# Mutating a minibinder against 4a-hydroxytetrahydrobiopterin dehydratase

The binder covers a surface formed by one face of a helix, the loop that follows it and the neighboring strands of its target, 4a-hydroxytetrahydrobiopterin dehydratase from Parachlamydia acanthamoebae. All structures and binding outcomes here are computed, and none comes from an assay.

Target sequence: MDSQKGIKDLAQNDLSERAVVFQPLSKDQINHLILELGPNWSIDTTFTHIEKQLSFSNYMEGVDLVNWLARQAEEHNHHPDIYLGYKKMTLLLTTHNISALSLADFILAAKIEKYLSEHFN

Starting design, a 92-residue minibinder: SEEIRKIKERIKELYREVIKDKSLALSAVAINLYQLLVKEGKSEELLERFEEVARKMLEFGDKIIPKPVDYPRLSAEEALEVLEEAIEEAEQ

Predicted starting complex, target first:
Amino acid sequence: MDSQKGIKDLAQNDLSERAVVFQPLSKDQINHLILELGPNWSIDTTFTHIEKQLSFSNYMEGVDLVNWLARQAEEHNHHPDIYLGYKKMTLLLTTHNISALSLADFILAAKIEKYLSEHFN
Amino acid sequence: SEEIRKIKERIKELYREVIKDKSLALSAVAINLYQLLVKEGKSEELLERFEEVARKMLEFGDKIIPKPVDYPRLSAEEALEVLEEAIEEAEQ
Repeated sequence: MDSQKGIKDLAQNDLSERAVVFQPLSKDQINHLILELGPNWSIDTTFTHIEKQLSFSNYMEGVDLVNWLARQAEEHNHHPDIYLGYKKMTLLLTTHNISALSLADFILAAKIEKYLSEHFN
Repeated sequence: SEEIRKIKERIKELYREVIKDKSLALSAVAINLYQLLVKEGKSEELLERFEEVARKMLEFGDKIIPKPVDYPRLSAEEALEVLEEAIEEAEQ
């Protein structure tokens, strides 16, 4: 399966403030995108958010990821819910103002996957 | 083995069919089972269970009403048990 190639393509997409990036997705669009992300992300039964759970070898790896995510969120005005525990993290992605999934959620998920592949082998 | 890999790929296609064709709730369950199949579907026993569940989801569709559970925190065996119970209820 070429999930790594698909993830790289999504991660290259621009999160700049184009309205189409933040519009609700259809079920078919969501199905395609979640399968392109591969097995690392789960989805809720109402198709409103996607979730990833992470574990770290040390506490500072989680803190570093939080700081990187915060910079991404402020730059692109798209904020994940971040739950940092002891060497564990849960990320929940949704487009809050529409209470649904948009392309921005999947682009951010792909950028997170790229970050993880570059910093945590 | 190569034969198990081919079996696994065939079962993954069944889940893709459920994901494409069914209601939001059943599609979400199928997506989460697909993820567990990819990560944990290693034994012939587990693969047979994944395959049977997918075929029943295609056959019975929305008559299958699984308990509301947090699939990201379940093992493959735990998730299969949830679906197998719901399938048994749908068959009654």

Each candidate is made from the best design so far, initially the starting design, and compared with it. Residues belong to the binder unless identified as the target's.

## 1. R73S

Following R73S, the target is predicted to be bound less well than by the starting design. R73, in a loop, forms a salt bridge with target E51 and rests against target Q53. Serine is short and uncharged, so it probably cannot reach or pair with these strand residues. The candidate has no reliable modelled position on the target.

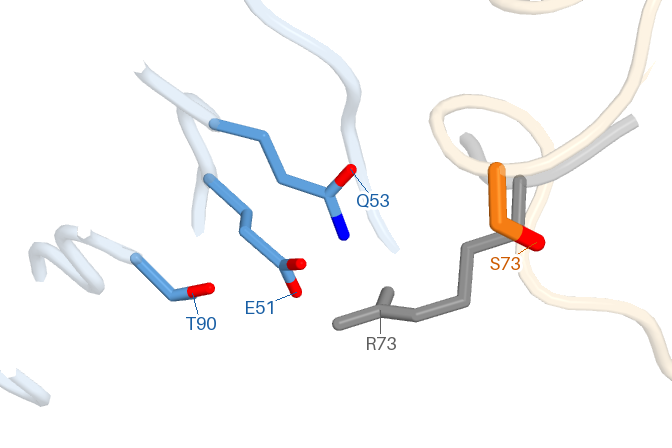
R73S beside target E51, Q53 and T90, with the old side chain in gray, the new one in orange and target residues in blue. In every panel, a dashed line is a polar contact in that particular model; the discussion ignores those that don't recur across predictions.

## 2. K20F, K22V, L24R and A25K

The variant with K20F, K22V, L24R and A25K is predicted to bind far more weakly than the starting design. These mutations span the turn between helices 1 and 2. Originally, the K22 backbone hydrogen-bonds to target K27, L24 lies against target K27 and F47, and K20 and A25 only graze the target. No dependable binding arrangement emerges. New positive charges near target K27 may be unfavorable, but no single mutation can be blamed.

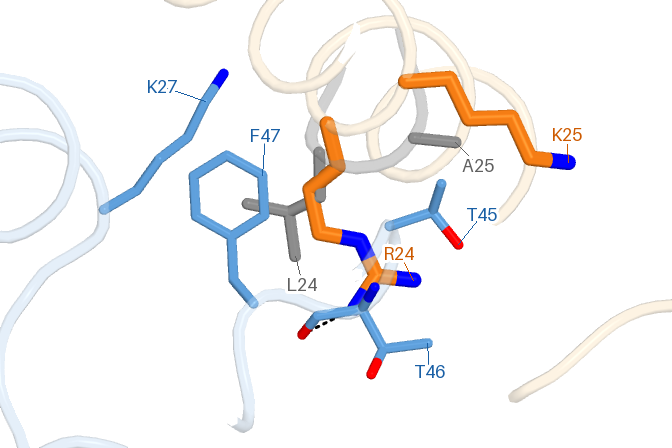
L24R and A25K with target K27, T45, T46 and F47.

## 3. R16Q, S23L, Y34F and K39S

With R16Q, S23L, Y34F and K39S, the candidate is expected to come out behind the starting design. Y34, in helix 2, leans on target L35, while R16, S23 and K39 only brush target L35, K27 and P39, respectively. The mutations remove positive charges and hydroxyl groups from the rim. The candidate's placement is uncertain, and their effects cannot be separated.

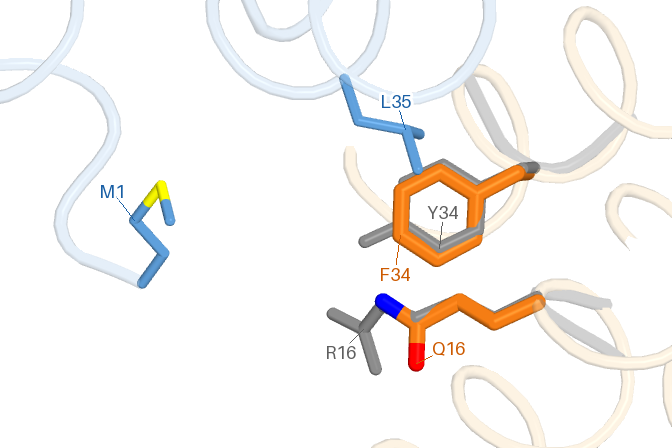
Y34F and R16Q with target M1 and L35.

## 4. D21E

After D21E, predicted binding is much poorer than for the starting design. D21, at the end of helix 1, has no lasting contact with the target, and glutamate keeps its charge while adding one methylene. Even so, the variant cannot be placed reliably. The contacts do not explain this result.

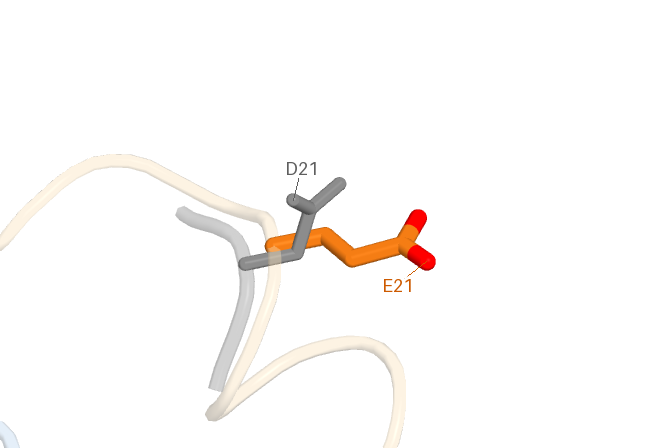
D21E, with no target residue near enough to be drawn.

## 5. A28L

The A28L variant binds far less strongly than the starting design in the prediction. A28, in helix 2, fits its methyl group against target T45 and F47. Leucine probably needs more room than this spot offers, and the model yields no trustworthy complex.

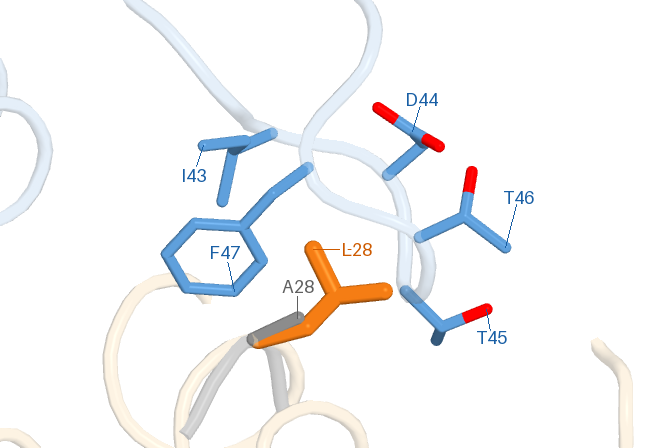
A28L laid onto the earlier design's pose, with target I43, D44, T45, T46 and F47.

## 6. I19S

I19S is expected to put the candidate ahead of the starting design. I19, in helix 1, touches target N31 and L35 and hydrogen-bonds to N31 through its backbone. S19 hydrogen-bonds to target N31, a suitable partner for a small polar residue, and its backbone bonds to target K27.

Elsewhere, K12 gains a salt bridge with target E36, R16 meets target L35, and N32 meets target S42. Q35 loses its contacts with target G38, P39 and W41. The benefit may therefore reflect a wider adjustment of the interface. I19S is carried forward.

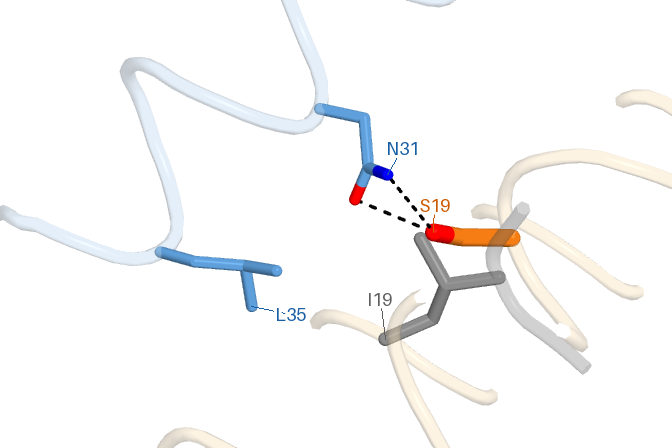
I19S with target N31 and L35.

## 7. R73P

Following R73P, the target is predicted to be bound far worse than by the best design so far, now the I19S design. Here R73 only skims target Q53, so a lost salt bridge cannot be the explanation. Proline removes the charge, as serine does, and may also distort the loop. The variant's position is unresolved.

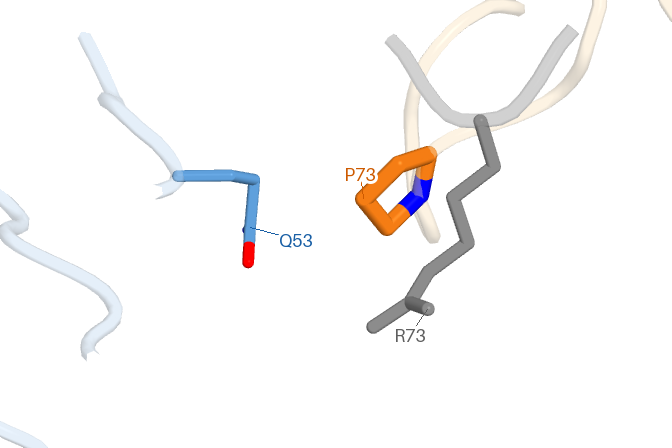
R73P with target Q53.

## 8. Q35N

The Q35N variant is computed to bind more weakly than the best design so far. Q35, in helix 2, hydrogen-bonds to the backbone of target I34. The shorter N35 instead bonds to the backbone of target P39 and W41 and rests against P39. The amide thus finds new partners, but the K12 salt bridge with target E36 disappears, which may offset them.

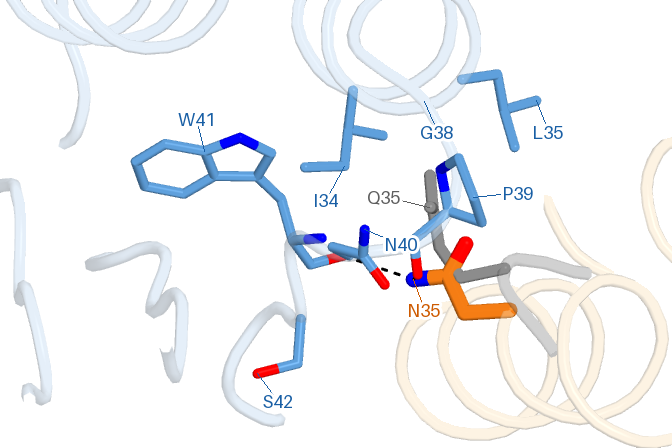
Q35N with target I34, L35, G38, P39, N40, W41 and S42.

## 9. S19Q

With S19Q, the candidate should fall behind the best design so far in predicted binding. Q19 keeps the backbone hydrogen bond to target K27 but loses the bond to target N31, perhaps because its longer side chain fits poorly.

K12 and R16 lose target E36 and L35, respectively. Q35 trades the backbone of target I34 for that of W41 and touches target P39, while D70 approaches the similarly charged target E51. Any of these shifts could contribute.

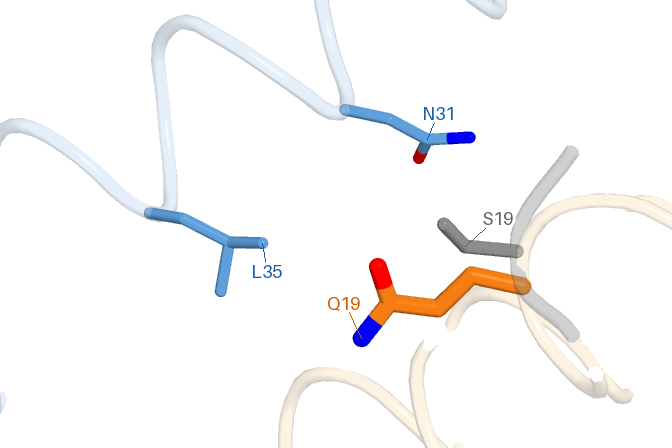
S19Q with target N31 and L35.

## 10. N32D

After N32D, modelled binding is much worse than for the best design so far. N32, in helix 2, sits against target S42 and hydrogen-bonds to the backbone of target I43. Aspartate has nearly the same shape, but it cannot donate a side-chain hydrogen bond and brings a charge that is costly to bury. Either could explain why no credible complex is obtained.

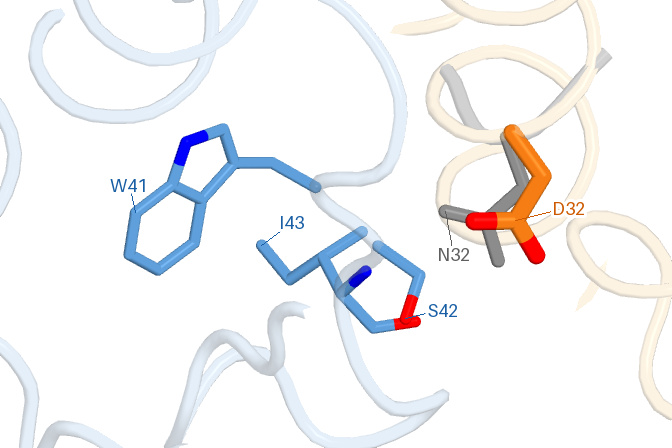
N32D laid onto the earlier design's pose, with target W41, S42 and I43.

## 11. K39F

The K39F variant is predicted to bind far less strongly than the best design so far. K39, in helix 2, lies along target P39 and N40 and hydrogen-bonds to N40. A rigid aromatic ring cannot make that bond and probably suits this polar edge poorly. The candidate's placement is unreliable.

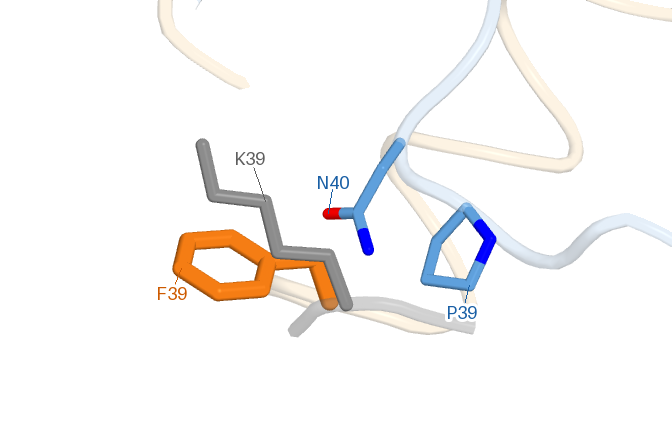
K39F with target P39 and N40.

## 12. Q35I

Q35I is expected to leave the candidate far behind the best design so far. Isoleucine cannot replace the hydrogen bond from Q35 to the backbone of target I34, and no well-defined complex results. Both glutamine and asparagine find target backbone partners here, suggesting that a branched, nonpolar side chain leaves those groups unsatisfied.

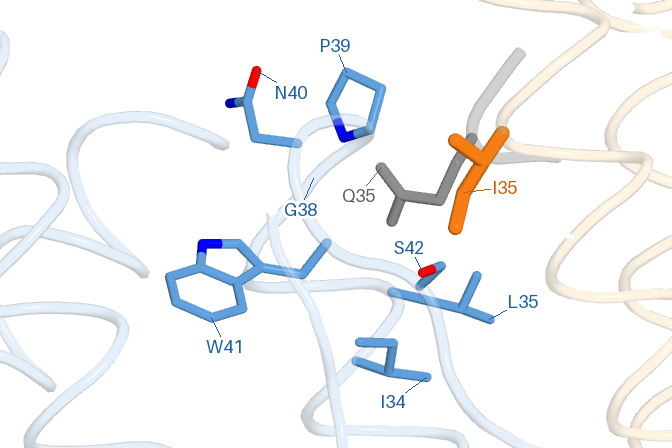
Q35I with target I34, L35, G38, P39, N40, W41 and S42.

## 13. D70F

Following D70F, the target is predicted to be bound much less well than by the best design so far. D70 sits in a loop and has no persistent target contact in that design. The variant cannot be positioned with any certainty. A large hydrophobic ring might disturb the loop, but the contacts offer no explanation.

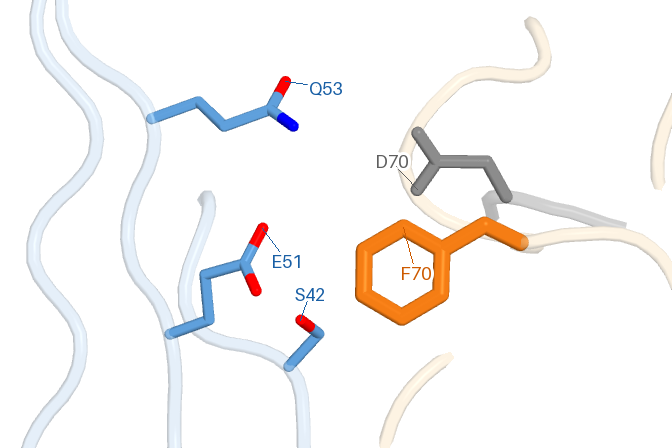
D70F laid onto the earlier design's pose, with target S42, E51 and Q53.

## 14. S19I, L24E, Q35N and L83A

The variant with S19I, L24E, Q35N and L83A is predicted to bind more strongly than the best design so far. The restored I19 touches target N31, and its backbone hydrogen-bonds to target K27 and N31. E24 keeps the contacts of L24 with target K27 and F47 but loses target T46. Its negative charge may suit the nearby lysine, although no salt bridge appears. N35 leaves the backbone of target I34 for that of W41 and rests against target P39. Position 83, in helix 4, stays off the interface.

R73 regains its salt bridge with target E51 and hydrogen-bonds to target T90, while D70 moves near the like charge of E51. K12, R16 and I31 lose target E36, L35 and F47, respectively.

No one mutation can take the credit. Separate comparisons favor S19 and Q35, so the surrounding sequence appears to matter. All four mutations are carried forward.

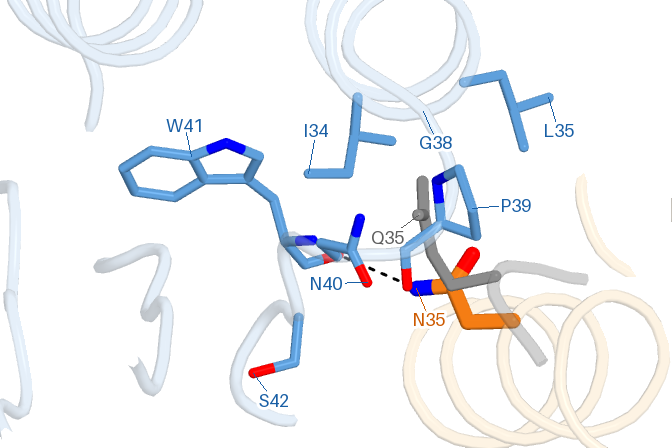
Q35N with target I34, L35, G38, P39, N40, W41 and S42.

## 15. A28T

With A28T, the candidate is expected to come out far behind the best design so far. A28 still nestles against target T45 and F47, whereas the threonine variant has no dependable placement. Both a hydrophobic and a smaller polar replacement fare badly, which points to size as the constraint.

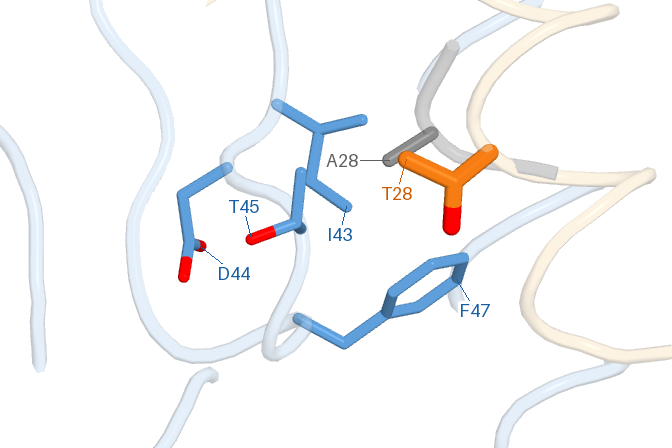
A28T with target I43, D44, T45 and F47.

## 16. V38F

After V38F, computed binding is far weaker than for the best design so far. V38, in helix 2, makes a compact nonpolar contact with target P39. Phenylalanine is also nonpolar, but its bulk may hold the helix away from the target loop. The modelled complex is unreliable.

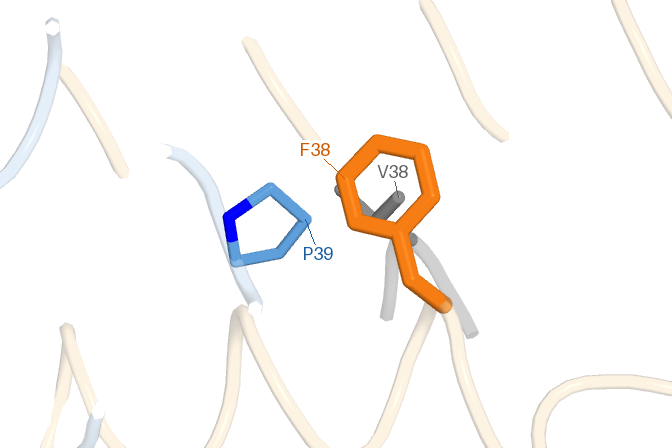
V38F with target P39.

## 17. A79V

The A79V variant is predicted to bind more strongly than the best design so far. Position 79, in helix 4, makes no sustained target contact with either side chain, and the only change at the interface is that P72 leaves target S42. The contacts do not account for the gain, though valine might improve the binder's internal packing. A79V is carried forward.

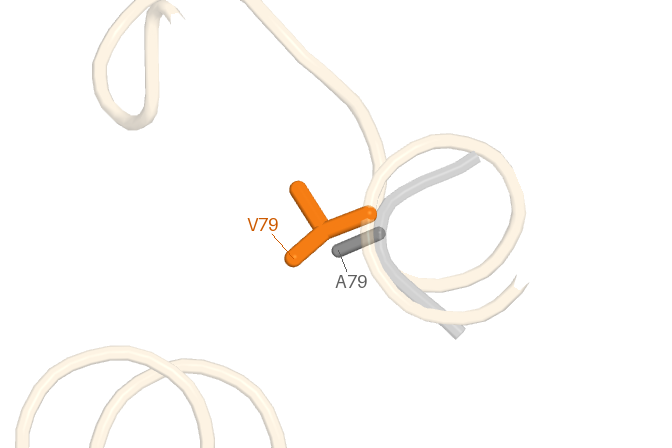
A79V, with no target residue near enough to be drawn.

## 18. S27A

S27A is expected to leave the candidate about level with the best design so far. S27, in helix 2, hydrogen-bonds to target K27 and touches target F47. Alanine keeps the F47 contact and loses the bond, while the K20 backbone gains one to target K27, possibly compensating. The mutation is not retained.

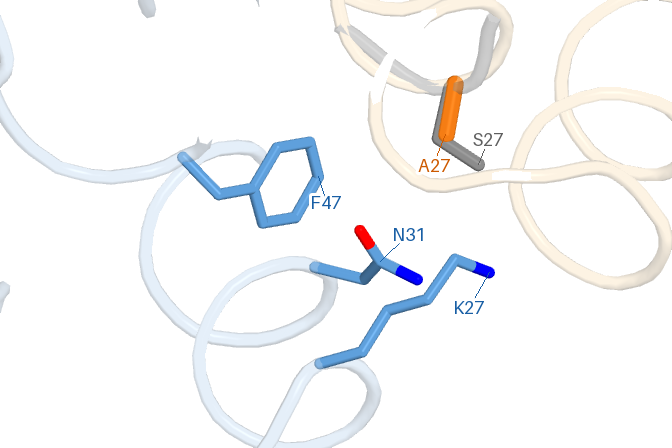
S27A with target K27, N31 and F47.

## 19. K39R

Following K39R, the target is predicted to be bound about as well as by the best design so far. K39 rests against target P39. Arginine keeps this contact and adds a hydrogen bond to the P39 backbone, without evident benefit. Either long, positively charged side chain seems to suit this edge, and K39 stays.

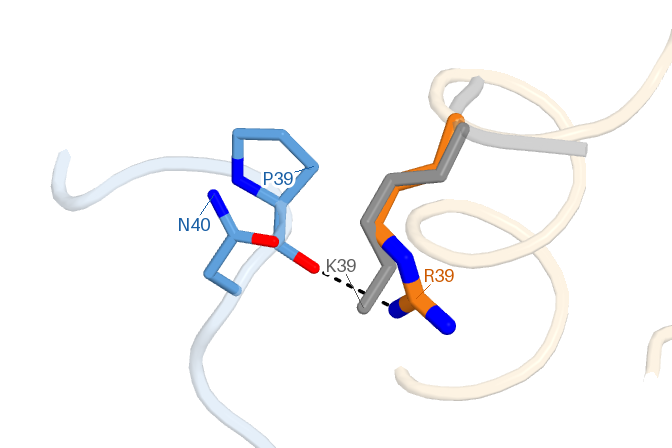
K39R with target P39 and N40.

## The best design and what the target favors

Candidate 17 is the best overall. It differs from the starting design by L24E, Q35N, A79V and L83A, is predicted to bind far better, and has a confidently modelled interface.

Its sequence: SEEIRKIKERIKELYREVIKDKSEALSAVAINLYNLLVKEGKSEELLERFEEVARKMLEFGDKIIPKPVDYPRLSAEEVLEVAEEAIEEAEQ

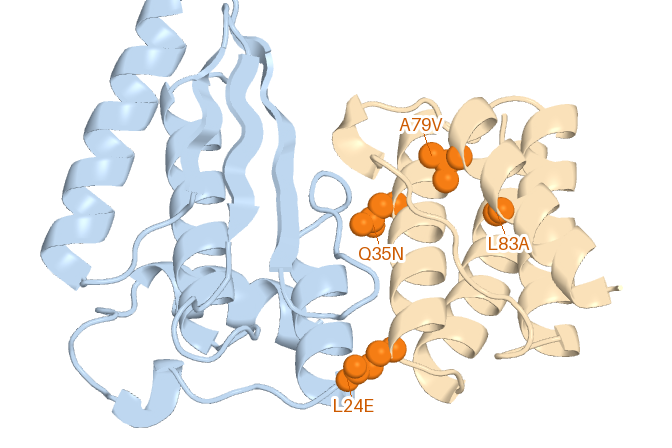
The whole final complex, with the target in pale blue, the binder in pale orange and side chains that differ from the start as orange spheres.

The predictions favor an interface carried by helix 2. Alanine suits position 28, against target T45 and F47, and compact valine suits position 38, against target P39. I31 and Y34 cover the hydrophobic target residues I34, I43, F47 and L35, though neither is mutated alone. Neutral amides at 32 and 35 bond to the target backbone at I43 and W41, with the choice of asparagine or glutamine at 35 apparently depending on context.

At one flank, the backbones of residues 19 and 22 engage target K27, beside E24. Position 19 accommodates serine or isoleucine, and position 27 serine or alanine. At the other flank, the predictions favor arginine at 73, facing target E51, and lysine or arginine at 39.

They disfavor added bulk at 28 and 38, negative charge at 32, hydrophobic replacements at 35 and 39, glutamine at 19, and serine or proline at 73. Positions without a direct contact also call for care, since D21E and D70F sharply weaken predicted binding while A79V improves it.